# Varying a minibinder against IcmL (DotI)

Our target is the Legionellaceae protein IcmL, also called DotI: MKSLLQKTLLYLVLATSSLNLYAQTDAEVCQWVKQIILNTLSIDYNYKFKDHVAFRKNYSDNAWNAIFVFLGGYVKIVRAQHLTLNPKFATDPFVESEGVSNGVHYWRVDSVVLVPELNEMVAFSMVVTKPFDRFIIQSVDMVKKDNP

Our starting design is a 68-residue minibinder: SKFSFSTEEARERIVRKAIKQIRGELKEKLSEERKEVLRQIIKIVYRNYPEVLSKESFEELMRKLENN

Computed backbone of the complex, before any changes:
């Protein structure tokens, strides 16, 4: 039953992906990802995780779990030090690559972001698709270089 | 897999692109706020990615930023 539902969803994605290829540009997906990164990192010491729940539908389950784990580390520091984070882009989001995987068109969108208040630089790499005329983040890799 | 973000080489490539874009930005006059952001970025890159930014390149970028 789940396998059939997954195959049915894939077929629906394939049907809409051909239409979306003509309507989409790299600029659209990059601007959308830019807002996602700003929403993800613009937190303050009053932050409650429920404030991000409205954005849940923009993520696959795996991507959401990655966001949740990553933010948990920042929330603790932000609360302890009474910070407000103002992320700044070192690079605006850009399409590193795009293609088709299992019949589904995707973009890999990368960015480098400074979090000045934490003196940290974060490399984001996101895989994005647009099923049913709506962007969804299928995976997120968020990497910072720890101080040794 | 096409969905994996897997290697230090991938991180280094992304950081190299950031430095390339900063060099382009420095060709035009920048706000004091933007200059402060770039200063912090350049210092972090030099500290954490010395293979991306040699001492000579770091000093050149800091001079260009100060003179902007």
């Amino acid at each position: 039953m789940k396998s059939l539902l997954q195959k049915t969803l894939l077929y629906l994605v394939l049907a809409t992906s051909s239409l979306n290829l003509y309507a989409q540009t790299d600029a659209e997906v990059c601007q959308w990802v830019k807002q996602i990164i700003l929403n993800t990192l613009s937190i303050d010491y009053n932050y409650k995780f429920k404030d991000h729940v409205a954005f849940r539908k923009n993520y696959s389950d795996n991507a959401w779990n990655a966001i949740f784990v990553f933010l948990g580390g920042y929330v603790k520091i932000v609360r302890a030090q009474h910070l407000t984070l103002n992320p700044k882009f070192a690079t605006d989001p850009f399409v590193e690559s795009e293609g088709v995987s299992n019949g589904v068109h995707y973009w890999r969108v990368d960015s480098v972001v400074l979090v000045p208040e934490l003196n940290e630089m974060v490399a984001f790499s996101m895989v994005v698709t647009k099923p049913f005329d709506r962007f969804i983040i299928q995976s997120v890799d968020m990497v910072k270089k720890d101080n040794p | 897999s096409k969905f994996s973000f897997s290697t230090e080489e991938a991180r280094e490539r992304i950081v190299r692109k950031a430095i390339k874009q900063i060099r382009g930005e420095l060709k035009e006059k920048l706000s004091e706020e933007r200059k402060e952001v770039l200063r912090q970025i350049i210092k972090i890159v030099y500290r954490n990615y010395p293979e991306v930014l040699s001492k000579e390149s770091f000093e050149e970028l800091m001079r260009k930023l100060e003179n902007n």

The site lies mostly on the target's strands and a loop running from Lys88 to Asp92. The binder meets it with an N-terminal loop and two helices. All the structures and changes in binding we discuss are predictions, and none has been measured. We compare each variant with its parent, the best design up to that point.

## The N-terminal loop and the two helices

Ser6 to Met appears to have no effect on predicted binding. Neither side chain settles against the target. Elsewhere, binder Val37 picks up target Leu114, while binder Phe3 lets go of target Tyr106 and Val127. We keep the parent.

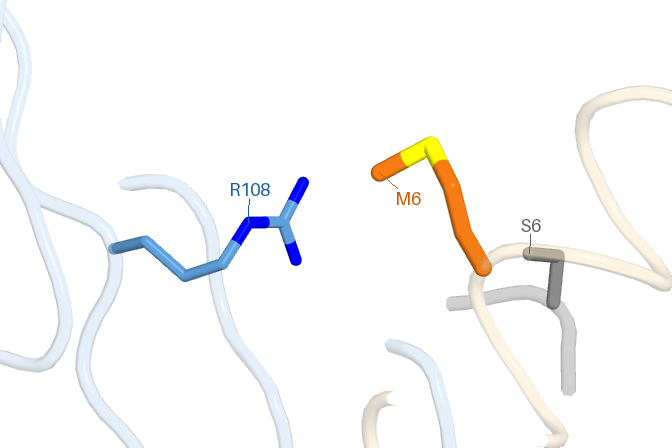
Ser6 to Met near target Arg108, with the old side chain in gray, the new one in orange and the target in blue. Throughout, dashed lines are the polar contacts of just the one model drawn; only those that persist from model to model count as bonds in the text.

Our model suggests that Lys2 to Pro with Ile14 to Glu severely hinders recognition. In the parent, Lys2 has no regular partner and Ile14 rests against target Asp110 and Val112; the variant cannot be placed reliably. A carboxylate beside Asp110 could be repelled, though we cannot separate that from the proline's effect. We keep neither.

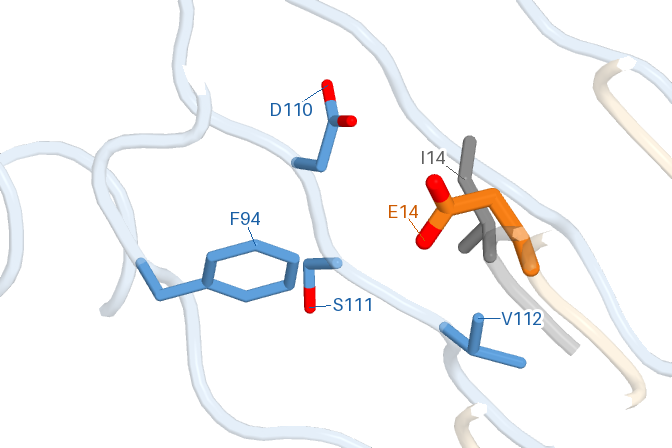
Ile14 to Glu, with target Phe94, Asp110, Ser111 and Val112.

For Glu33 to Gln, the predicted binding outlook is strongly negative. Glu33 forms a salt bridge with target Lys88, whereas glutamine finds no lasting contact. The two are similar in size, so the charge is probably what matters. Glu33 stays.

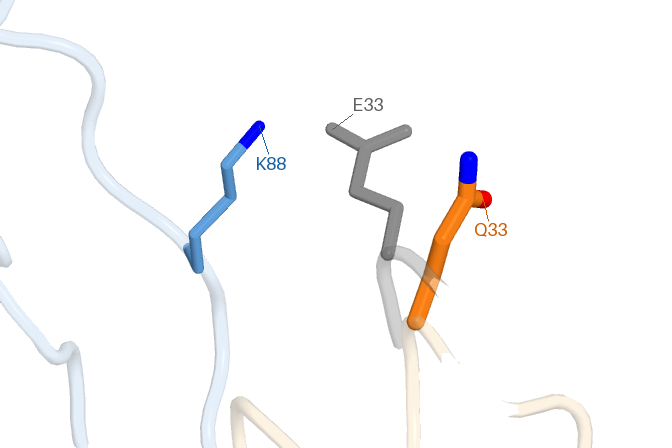
Glu33 to Gln, with target Lys88.

The variant combining Phe3 to Asp and Arg13 to Tyr is predicted to lose much of its affinity. The parent's Phe3 lies against target Ser101, Tyr106 and Val127, with a backbone hydrogen bond to Arg108, and Arg13 pairs with target Glu96. The variant has no dependable binding position, and we drop it. Losing the ring, the salt bridge or both could be responsible.

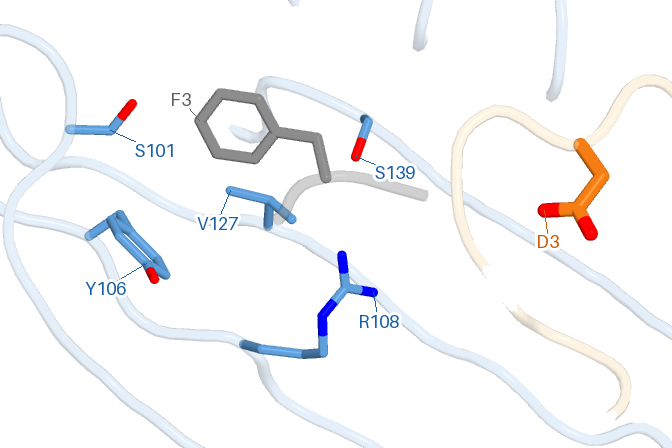
Phe3 to Asp, laid onto the parent's pose, with target Ser101, Tyr106, Arg108 and Val127.

Gln21 to Tyr with Val37 to Ser appears to impair modelled binding sharply. Gln21 normally touches target Thr91, and Val37 target Lys88; after the substitutions, the arrangement is uncertain. Tyrosine may crowd this target loop, or serine may offer too little nonpolar surface to the lysine's long side chain. The parent stands.

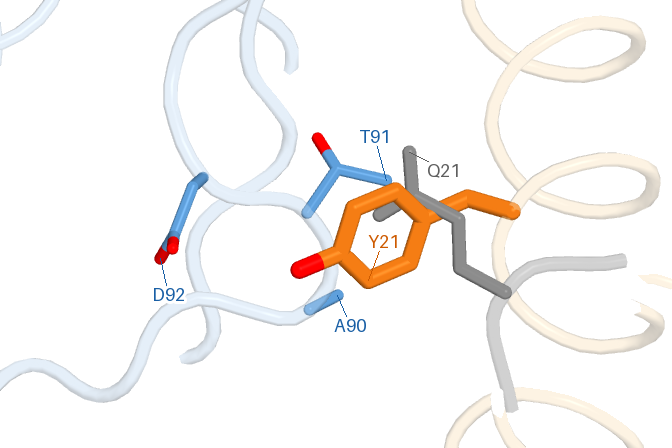
Gln21 to Tyr, with target Ala90, Thr91 and Asp92.

Our model suggests that Arg34 to Val greatly hinders recognition. Arginine donates a hydrogen bond to the backbone of target Phe89, and with valine no convincing complex emerges. A short side chain without a donor presumably cannot do this job, so we retain Arg34.

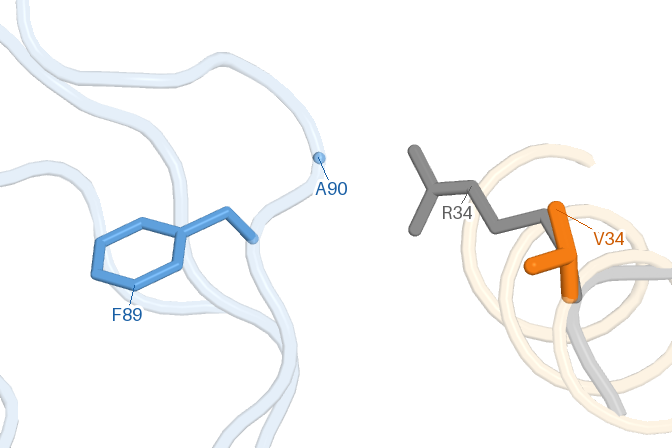
Arg34 to Val, laid onto the parent's pose, with target Phe89 and Ala90.

## Helix 1 and the target's strands

For Glu8 to Asn, the computed binding outlook is likely neutral. Neither residue holds a contact with the target here, which may be why removing the charge matters so little. We keep glutamate.

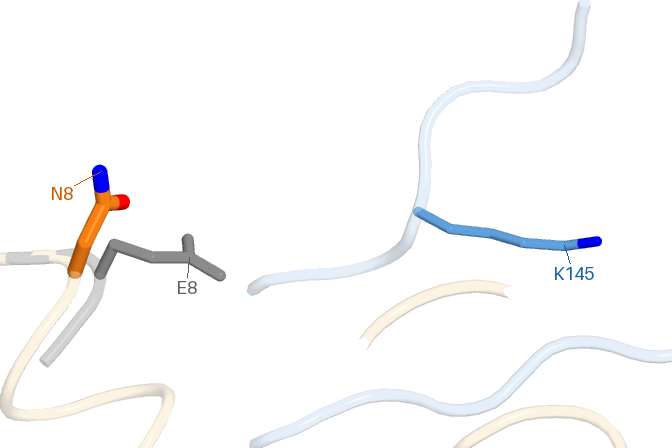
Glu8 to Asn, with target Lys145.

The Glu8 to Tyr variant is expected to keep its affinity. The ring finds no stable partner either, so its extra surface seems to go unused. Again the parent stays.

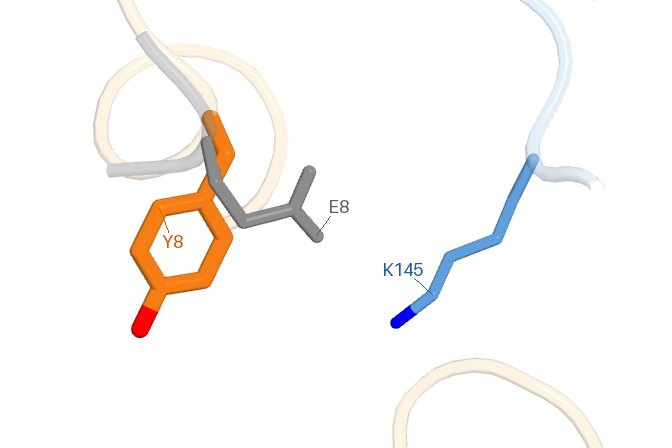
Glu8 to Tyr, with target Lys145.

Arg11 to Gln appears to improve predicted binding. Both side chains lean on target Val143, and binder Gln40 actually loses its hydrogen bonds to target Asn119 and the Pro116 backbone, so the contacts do not explain the gain. One possibility is less repulsion from nearby target Lys145. This variant becomes the parent.

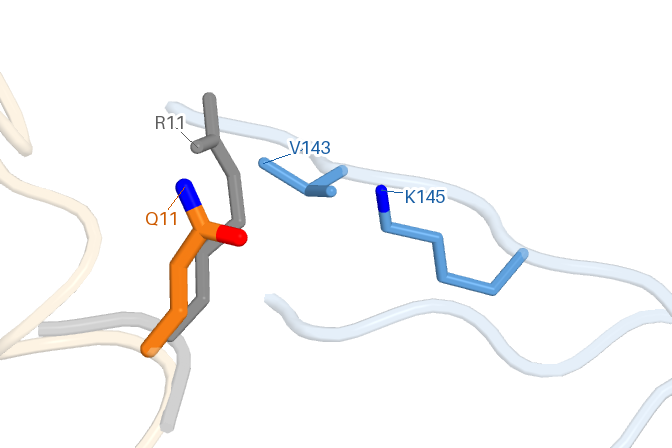
Arg11 to Gln, with target Val143 and Lys145.

Our model suggests that Ile14 to Tyr badly hinders recognition. Isoleucine sits against target Asp110 in this parent, while the tyrosine variant has no trustworthy placement. Together with the earlier variant containing Glu14, this hints at a space suited to a compact nonpolar side chain. Ile14 remains.

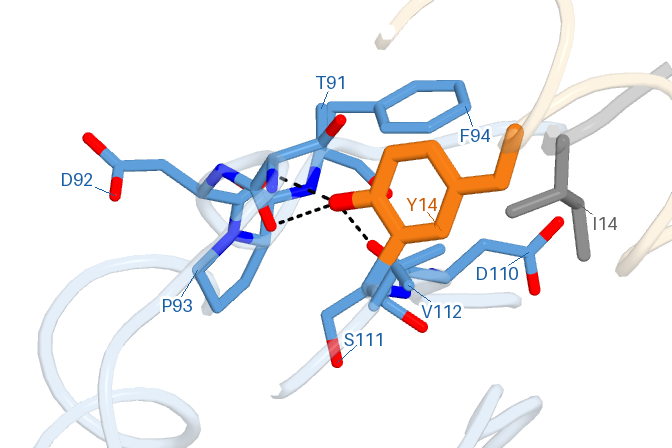
Ile14 to Tyr, with target residues including Phe94, Asp110 and Val112.

## Helix 2 around target Ala90

For Ile41 to Thr, the predicted binding outlook is positive. Isoleucine touches target Ala90 and Leu114; threonine keeps only Ala90. However, binder Gln40 recovers its hydrogen bonds to target Pro116 and Asn119, and binder Asn48 gains a backbone hydrogen bond to target Lys145. The smaller branched side chain may let the helix settle more favorably. We carry Thr41 forward alongside Gln11.

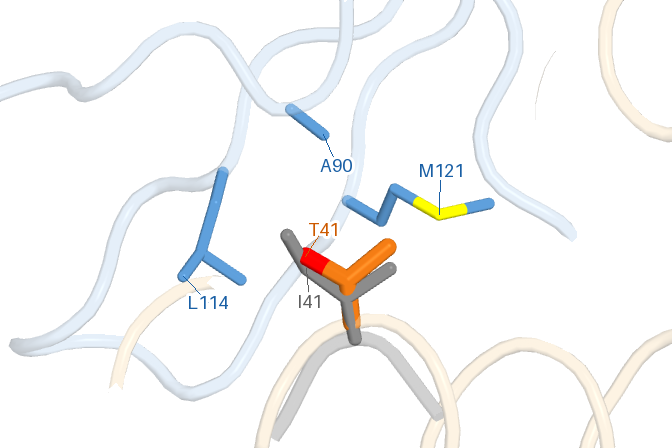
Ile41 to Thr, with target Ala90, Leu114 and Met121.

The Arg34 to Met variant suffers a large loss of predicted affinity. Arginine now hydrogen-bonds to the backbone of both target Phe89 and Ala90, and methionine leaves the complex poorly defined. Since methionine is long and still fares badly, as valine does, the hydrogen-bonding head group looks important. Arg34 stays.

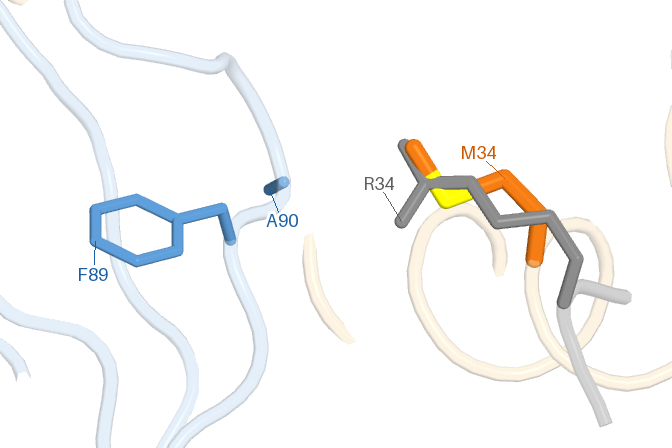
Arg34 to Met, with target Phe89 and Ala90.

## The N-terminal loop and helix 1

Phe5 to Thr with Ser6 to Met appears to improve modelled binding. Phe5 lies against target Arg108, Ser125 and Asp141, contacts that threonine gives up, and binder Phe3 loses target Val127. But where Ser6 has no partner, Met6 nestles against target Ala123, Phe124, Asp141 and Val143.

Recall that Ser6 to Met alone is neutral in the starting design. Removing the neighboring ring may free the loop to lay methionine across the strands, although the parent has also changed and we have not seen Thr5 alone. Both substitutions enter the new parent.

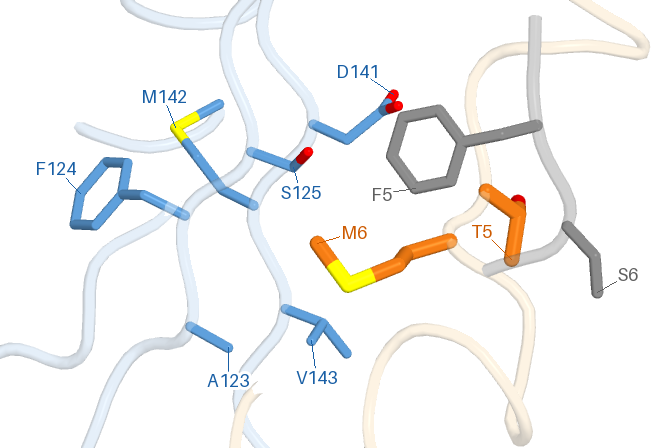
Phe5 to Thr and Ser6 to Met, with the old binder laid onto the new pose, near target Ala123, Phe124, Asp141 and Val143.

Our model suggests that Ile22 to Met does not affect recognition. Either side chain only grazes target Ala90. Hydrogen bonds appear from the binder's Ser1 backbone to target Asp146 and from binder Thr5 to target Asp141, without evident benefit. We keep Ile22.

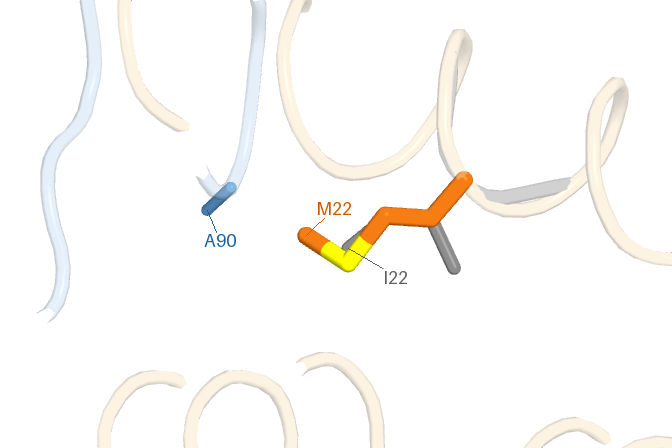
Ile22 to Met, with target Ala90.

## Around target Met121 and Thr91

For Arg34 to Pro with Tyr49 to Gln, the predicted binding outlook is strongly negative. The parent uses Arg34 to hold the target backbone at Phe89 and Ala90, and Tyr49 to cover target Met121 and Lys145. The variant cannot be positioned with any certainty. Proline removes the arginine's donors and may distort helix 2, making it the likelier culprit. We take neither substitution.

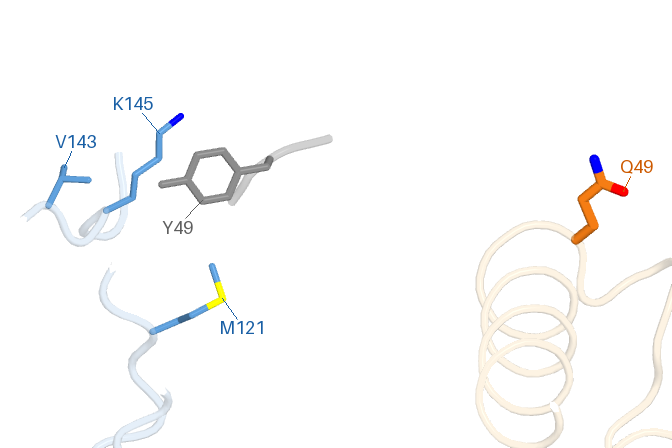
Tyr49 to Gln, laid onto the parent's pose, with target Met121, Val143 and Lys145.

The Val45 to Glu variant is predicted to lose a great deal of affinity. Glutamate still touches target Met121, as valine does. Binder Gln21 gains a hydrogen bond to the target's Asp92 backbone and binder Ile44 reaches target Asn147, while binder Ala18 loses target Val112. The likely cost is pressing a charge against nonpolar methionine, partly away from water. Val45 stays.

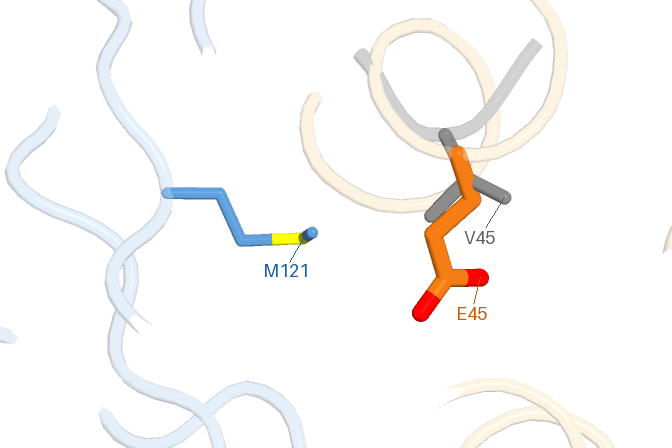
Val45 to Glu, with target Met121.

Ala18 to Ser with Tyr49 to Gln appears to leave predicted binding about the same. Position 18 trades packing against target Val112 for a hydrogen bond to Thr91, which binder Gln21 stops touching. Gln49 only brushes the tyrosine's partners, target Met121 and Lys145. Meanwhile, binder Ser1 hydrogen-bonds to target Asp146, and binder Phe3 meets target Val69. Gains and losses may cancel, and the tolerance of Gln49 here supports our suspicion of Pro34. We keep the parent.

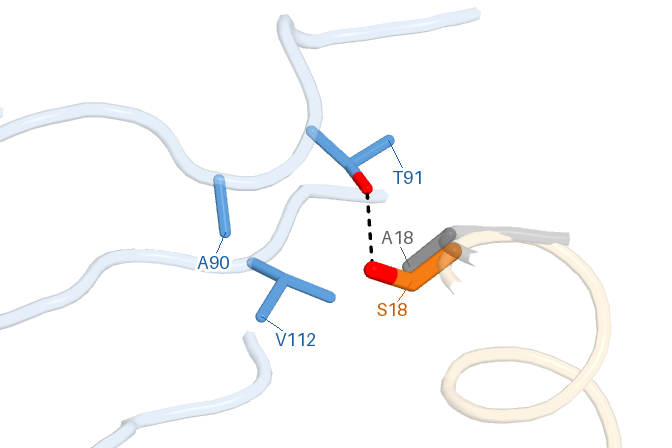
Ala18 to Ser, with target Ala90, Thr91 and Val112.

## The whole interface

The best design carries Phe5 to Thr, Ser6 to Met, Arg11 to Gln and Ile41 to Thr, and is predicted to bind far better than the start.

Here is its sequence: SKFSTMTEEAQERIVRKAIKQIRGELKEKLSEERKEVLRQTIKIVYRNYPEVLSKESFEELMRKLENN

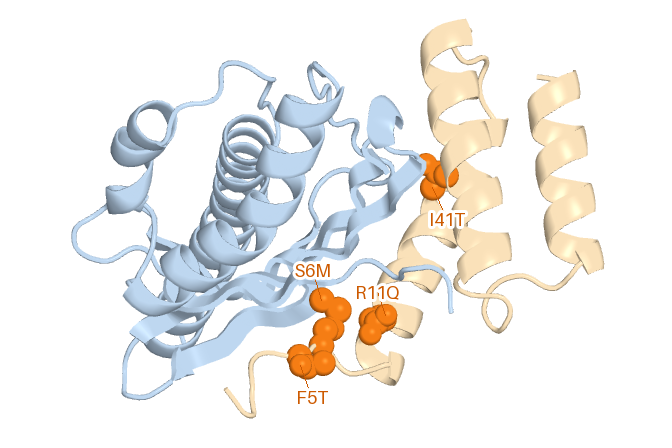
The final complex, with the target in pale blue, the binder in pale orange and the side chains that differ from the start as orange spheres.

So what does IcmL want from a binder? On helix 2, the predictions favor a negative charge at 33 for target Lys88 and arginine at 34 for the backbone of target Phe89 and Ala90. They prefer threonine to isoleucine at 41, and a small nonpolar residue at 45 against target Met121. Binder Val37, Gln40, Ile44, Asn48 and Tyr49 complete this side, though none is varied alone.

On helix 1, they favor glutamine over arginine at 11 and a compact hydrophobic residue at 14. Binder Arg13 pairs with target Glu96, and Glu8, replaceable in the starting design, now pairs with target Lys145. In the N-terminal loop, they favor Met6 together with Thr5, with the methionine lying across the target's strands.

They argue against neutralizing position 33, removing the hydrogen-bond donors at 34, placing a bulky ring at 14 or putting a negative charge at 45.